# Editing a minibinder against a DUF615 domain-containing protein

Our target was a DUF615 domain-containing protein from Desulfobulbus sp.

Target sequence: MQLSRSEQKRRIRELEKLVQELVAMPEPVLARLPATAEIIDLVREAGSMKGGARKRQVKYITKLLRGQPVDDLYSFVSRRRGVALEENRARQELEYLRDALLNEALEQQQLHQRQGRDWEEGWQSRVAAEIGSRFPAVDSRALARLAWLYSRSRQKRYGREIFRMLRAAREQERIASRAEQHS

Starting binder sequence: MSETRFMYREARRRLRSRYRRVRRRGGRLSRDDREILRNLARQMRYMFRRSPEYSRDLRRLIRRILRR

Computed backbone of the complex, before any changes:
């Protein structure tokens, strides 16, 4: 069954969008494209072009791809999109937890300053306890201490360390979950 | 009423209350207040990720507060 004119135009538009996405990719990703060296070189060159020259190169690459099998390229881009979306979602969740913990500590610091009282690094953090329930491998007391240190000194390294600990704990949960599926 | 709408209304009420408390203390936001509000804006993006209109409204309100 041959493609209609409407379907052929749609395929060409889809190919052009694919090429536009390819030319925007970083060099290390381009080196791994499932394509001929000629296509990879042309895509790399287009990435360094601007304006009309870039548009003309994109159209040229699109014409070349019309005559070739392109399923591997579509699969490559689709996998990259899915991984990027999942990683972005995971990062947003960890940033949410870090920010909630830091805000809890900042609010506690404000409260104790109004009372003229100091507060202790061993404080009872509700957010850290909730994180510990979500990620059993995390040291929730260490998280609370880092947030306390941040509230006193405002050094960004404490927020970065909280994020690092959360990322490690999420990775440990992911590994443990995978191990249960294979046992 | 949906749980998401309830959470939105509570978030909005708490933002207004925080802003009024700051205003009563002399009007300008402290460095701490500004940091808390910026962190809340990021939290609202995640919390209401499936309800972008609620997220957008709360973040717009936070930006208005921060500009004062």
């Amino acid at each position: 069954m041959q493609l209609s004119r409407s379907e052929q135009k749609r395929r060409i538009r889809e190919l052009e969008k694919l090429v536009q996405e390819l030319v925007a990719m970083p060099e290390p990703v381009l080196a791994r494209l499932p394509a001929t060296a000629e296509i990879i070189d042309l895509v790399r060159e287009a990435g360094s072009m601007k304006g009309g020259a870039r548009k003309r190169q994109v159209k040229y690459i699109t014409k070349l791809l019309r005559g070739q099998p392109v399923d591997d390229l579509y699969s490559f881009v689709s996998r990259r999109r899915g991984v990027a979306l999942e990683e972005n979602r995971a990062r947003q969740e960890l940033e949410y937890l870090r920010d909630a913990l830091l805000n809890e500590a900042l609010e506690q610091q404000q409260l104790h300053q109004r009372q003229g009282r100091d507060w202790e690094e061993g404080w009872q953090s509700r957010v850290a306890a909730e994180i510990g329930s979500r990620f059993p491998a995390v040291d929730s007391r260490a998280l609370a201490r880092l947030a306390w240190l941040y509230s006193r000194s405002r050094q960004k390294r404490y927020g970065r360390e909280i994020f690092r600990m959360l990322r490690a704990a999420r990775e440990q949960e992911r590994i443990a979950s995978r191990a249960e599926q294979h046992s | 009423m949906s749980e998401t709408r309830f959470m939105y209304r509570e978030a909005r009420r708490r933002l207004r209350s925080r802003y009024r408390r700051v205003r009563r203390r002399g009007g300008r936001l402290s460095r701490d207040d500004r940091e808390i509000l910026r962190n809340l804006a990021r939290q609202m993006r995640y919390m209401f990720r499936r309800s972008p209109e609620y997220s957008r409204d709360l973040r717009r309100l936070i930006r208005r507060i921060l500009r004062r």

Every structure and outcome I describe was computed, with no experimental measurement behind it.

## I62V

The predicted interaction with the target suffered in the I62V variant. The binder's I62, in helix 3, had no steady target contact, yet removing a methyl group left no reliable bound pose. The contacts did not explain this, though the binder's own packing may have been disturbed.

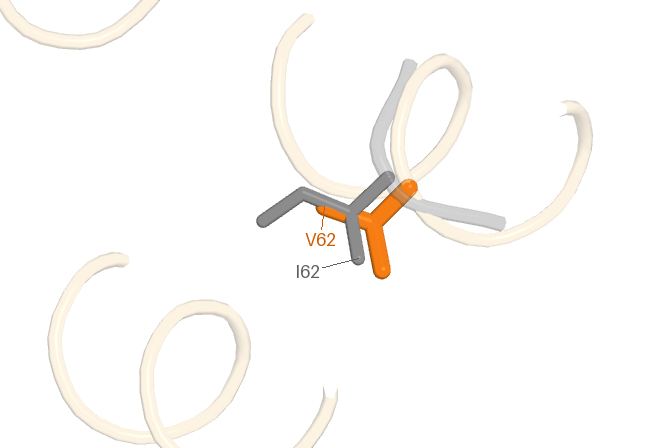
I62V, with the old side chain gray and the new one orange; target residues, blue in other close-ups, are too distant to appear. Each close-up shows one of several predicted models, with close polar atoms joined by dashes; the text counts only contacts that most of the models share.

## R20E

If I had to sum up the prediction for R20E in a word, it would be neutral. Neither side chain at this helix 1 position steadily touched the target. The binder's R31 came near the target's similarly charged R154, at no evident cost. The edit was not kept.

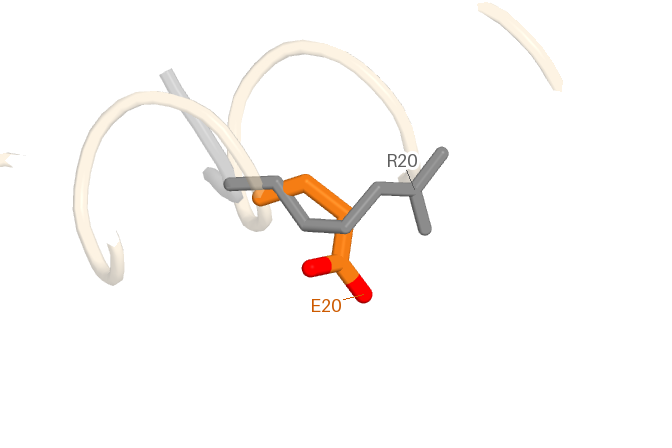
R20E, with no target residue near enough to draw.

## R18A

For R18A, the prediction was weaker binding than the parent sequence, the best design so far. The binder's R18 had reached from helix 1 to form a salt bridge with the target's E107. Alanine offered neither reach nor charge, which may explain why no convincing complex emerged.

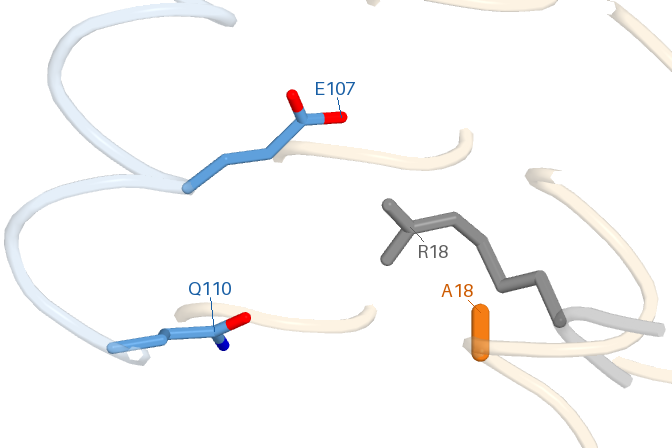
R18A beside the target's E107 and Q110.

## N39Q

In terms of predicted binding, N39Q was a step backward. The binder's N39, in helix 2, had rested against the target's D99 and N103 and hydrogen-bonded to N103. Glutamine preserved the amide, but the pose became uncertain, so I suspect the extra methylene put that amide out of position.

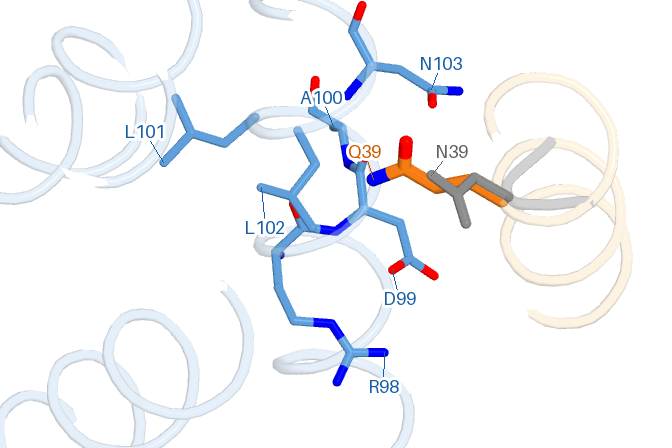
N39Q overlaid on the earlier pose, with target residues R98 through N103.

## Y46V

Computed affinity after Y46V stood below that of the parent sequence. The binder's Y46, in helix 2, had lain against the target's Q92, E93 and Y96. Valine was probably too small to cover that surface, and the variant could not be placed with confidence.

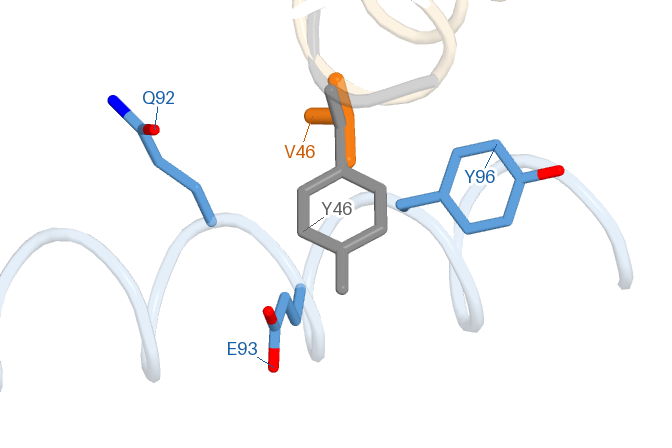
Y46V with the target's Q92, E93 and Y96.

## M47K

M47K yielded a binder predicted to grip the target more firmly. Methionine at this helix 2 position had packed against the target's Y96, whereas lysine only grazed it. The binder's R21 also came near the target's R114, another positive charge. Neither change explained the gain, but M47K became part of the parent sequence.

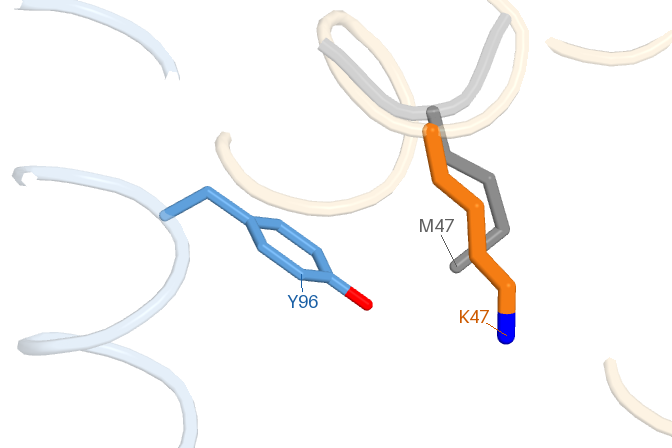
M47K next to the target's Y96.

## Y46A

The modelled interaction suffered badly with Y46A. Alanine removed the binder's aromatic ring from the target's Q92, E93 and Y96, and no dependable pose remained. Together with the valine result, this suggested that the patch needed a broad side chain.

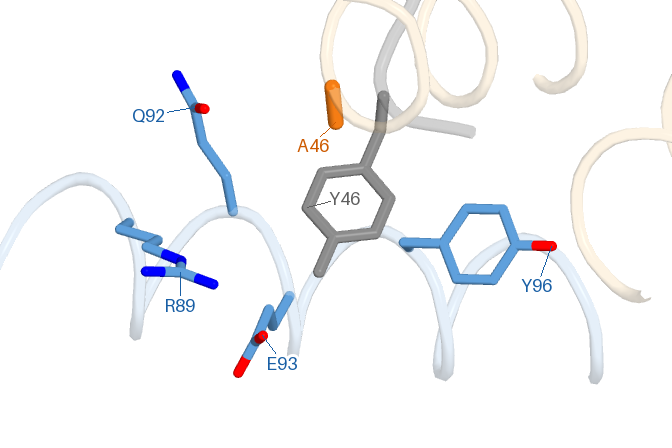
Y46A with the target's R89, Q92, E93 and Y96.

## T4V

In a word, the predicted effect of T4V was neutral. Swapping a hydroxyl for a methyl near the start of helix 1 probably mattered little because neither residue had a lasting target contact. The parent sequence kept its threonine.

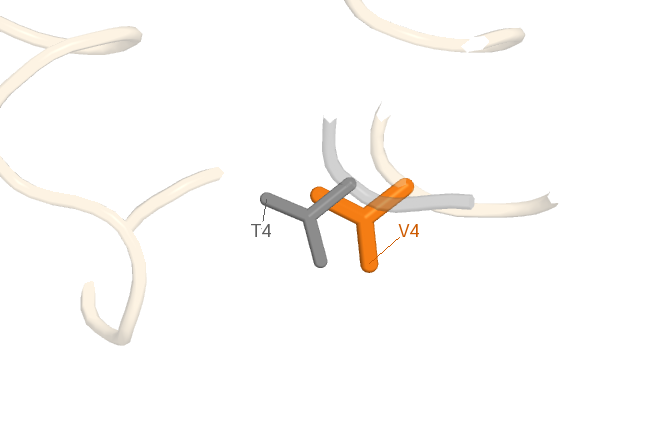
T4V, with no target residue within drawing range.

## R18Y

The computed call on R18Y was much weaker binding. The binder's salt bridge to the target's E107 gave way to an uncertain pose. Tyrosine supplied bulk that alanine had lacked, so the shared problem was plausibly the missing positive charge.

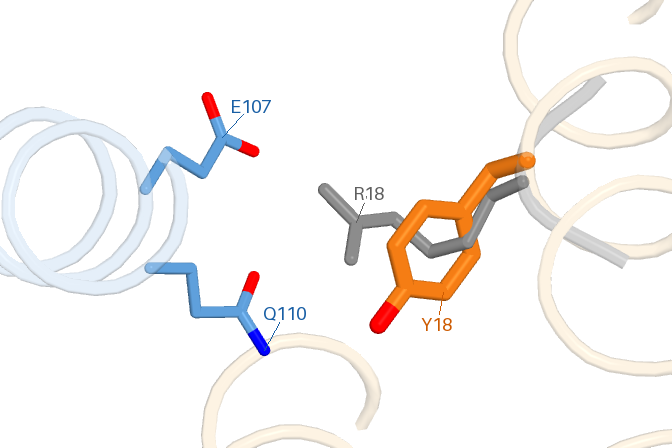
R18Y superimposed on the earlier pose, near the target's E107 and Q110.

## R42A

For predicted binding, R42A was a long step backward. The binder's R42, in helix 2, had formed a salt bridge with the target's D99. Alanine could not pair with that carboxylate, a likely reason the variant lacked a credible pose.

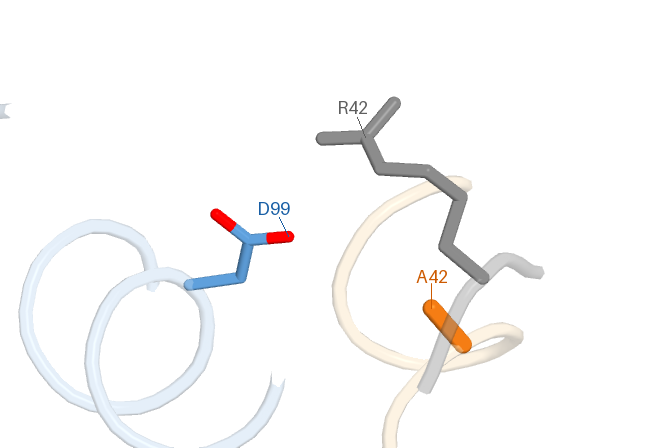
R42A opposite the target's D99.

## I36A

Expected affinity after I36A stood far below that of the parent sequence. The binder's I36, in helix 2, had nestled against the target's N103 and L106, with a backbone hydrogen bond to N103. With alanine, the placement was unreliable. Since it retained the same backbone groups, I would point to lost side-chain packing.

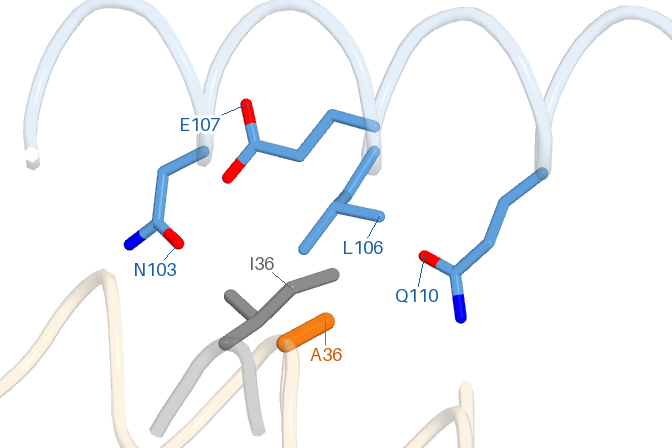
I36A laid onto the earlier pose, with the target's N103, L106, E107 and Q110.

## R42M

R42M yielded a binder predicted to hold the target far less firmly. Methionine kept much of arginine's length but could not form its salt bridge with the target's D99, and no clear binding mode appeared. A long, flexible side chain was apparently not enough.

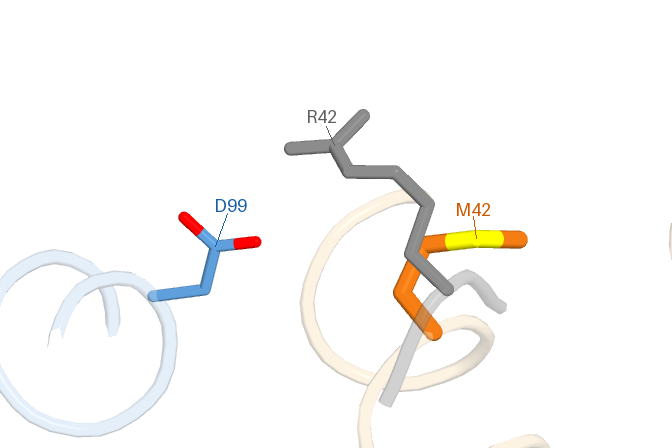
R42M beside the target's D99.

## N39H

The predicted interaction suffered greatly in the N39H variant. In the parent sequence, N39 touched and hydrogen-bonded to the target's N103. Histidine also offered hydrogen-bonding groups, but gave no trustworthy pose, perhaps because its ring presented them in a different geometry.

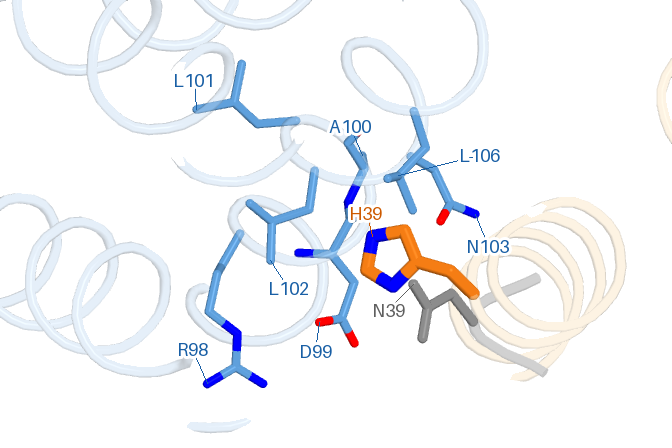
N39H overlaid on the earlier pose, with target residues R98 through N103 and L106.

## R42E

Summed up briefly, the prediction for R42E was far worse. The edit put a negative charge where arginine had paired with the target's acidic D99, and the pose was unresolved. Repulsion may have contributed, though alanine and methionine suggested that losing arginine was costly in itself.

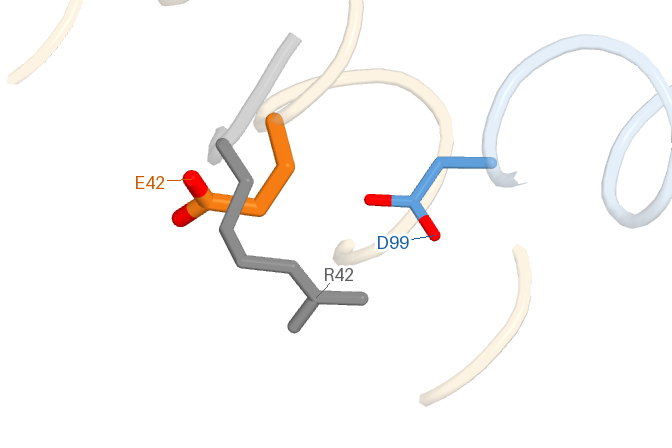
R42E placed on the earlier pose, next to the target's D99.

## N39Y

For N39Y, the computed verdict was sharply weakened binding. A large ring replaced the small amide that had hydrogen-bonded to the target's N103, leaving no well-defined complex. Crowding against the target's helix seemed a reasonable explanation.

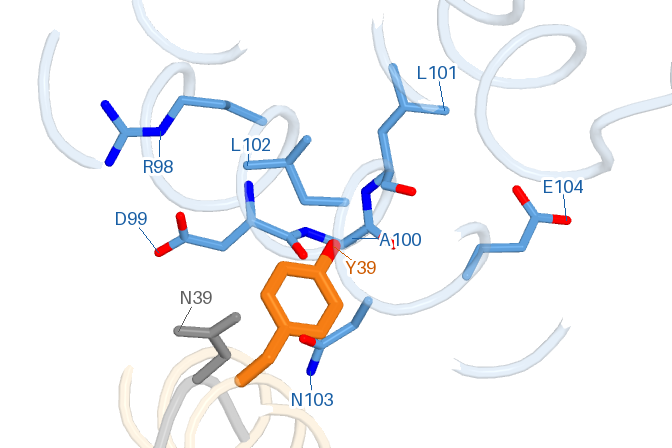
N39Y superimposed on the earlier pose, with target residues R98 through E104.

## E35I

In terms of predicted binding, E35I was a large improvement over the parent sequence. The binder's E35, in helix 2, had packed against the target's L106 and Y150, hydrogen-bonded to Y150 and formed a salt bridge with R154. Isoleucine kept only the L106 contact.

Elsewhere, the binder's N39 regained contact with the target's D99, its Q43 lost a hydrogen bond to the D99 backbone, and its R21 no longer sat near the target's R114.

How could giving up polar contacts have helped? My reading is that isoleucine suited the target's nonpolar L106, while glutamate's bonds may not have repaid the cost of shedding water. E35I joined M47K in the parent sequence.

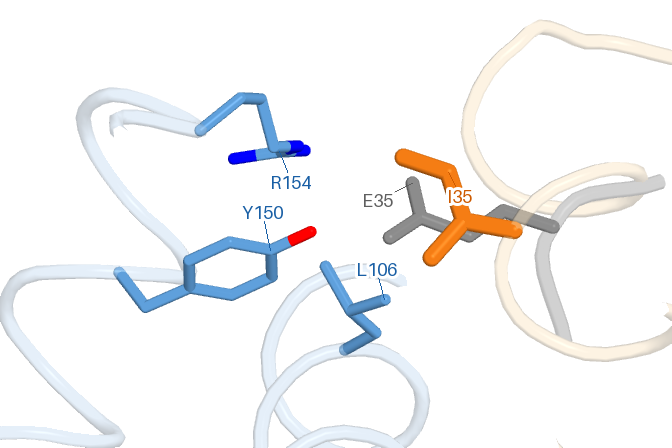
E35I with the target's L106, Y150 and R154.

## N39L

Modelled affinity after N39L stood far below that of the parent sequence. Asparagine had contacted the target's D99 and N103, while leucine produced no reliable pose. Leucine had a roughly similar shape but no side-chain hydrogen bond to offer N103. Taken together, the edits here suggested a need for both small size and an amide.

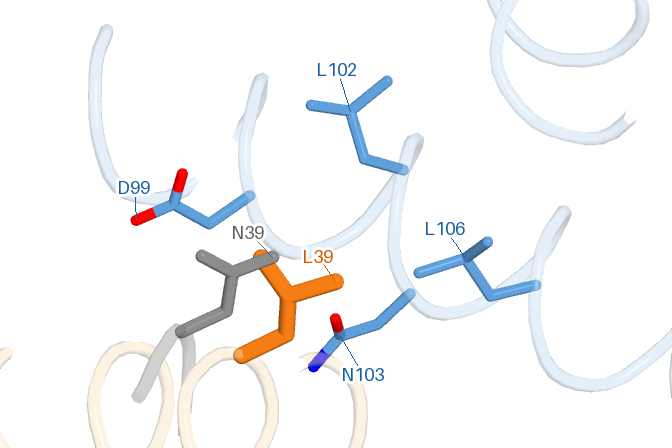
N39L laid onto the earlier pose, with the target's D99, L102, N103 and L106.

## Q43M

Q43M yielded a binder expected to grip the target more firmly. At this helix 2 position, both glutamine and methionine lay against the target's Y96, D99 and A100, so no new partner explained the gain. Methionine's less polar side chain may have better matched the Y96 ring and the A100 methyl group. The edit was kept.

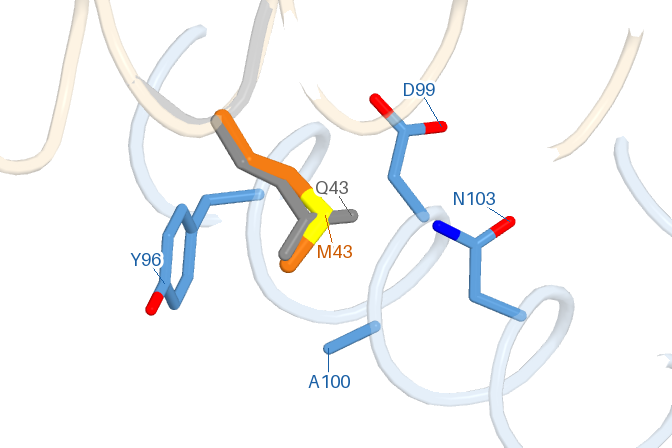
Q43M with the target's Y96, D99, A100 and N103.

## The resulting design

The best design carried E35I, Q43M and K47 from the M47K edit. It had a confidently modelled interface and was predicted to bind far better than the starting design.

Final binder sequence: MSETRFMYREARRRLRSRYRRVRRRGGRLSRDDRIILRNLARMMRYKFRRSPEYSRDLRRLIRRILRR

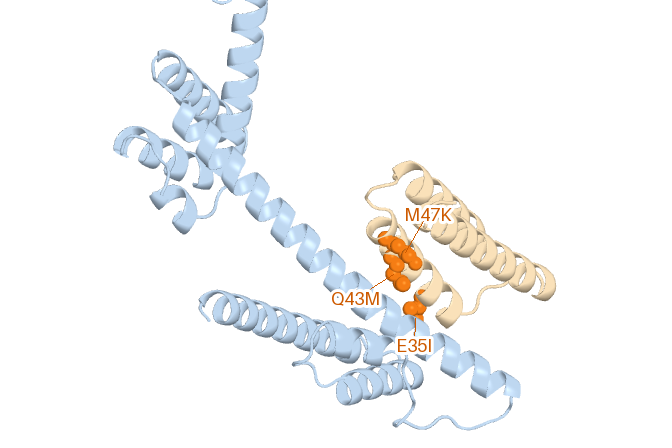
The whole final complex, with the target pale blue, the binder pale orange and side chains that differ from the start as orange spheres.

So what did this target want from a binder? The predictions favored an interface carried mainly by the binder's helix 2, with nonpolar side chains at particular spots: I35 and I36 against the target's L106, and M43 against its Y96 and A100. They also favored the broad ring of the binder's Y46 across the target's Q92, E93 and Y96. Lysine was preferred to methionine at binder position 47 and rested on the target's Y96 in the final model, although the reason for that preference remained unclear.

Among the polar contacts, the predictions favored keeping the binder's R18 and R42 opposite the target's E107 and D99, respectively, and its compact N39 hydrogen-bonded to the target's N103. The binder's D32 and D33 met the target's R154 and Q110, but no variant tested their importance.

The predictions argued against removing the binder's positive charge at 18 or 42, shrinking 36 or 46, or putting anything larger or nonpolar at 39. They also cautioned against trimming the binder's I62, even though it had no steady contact with the target.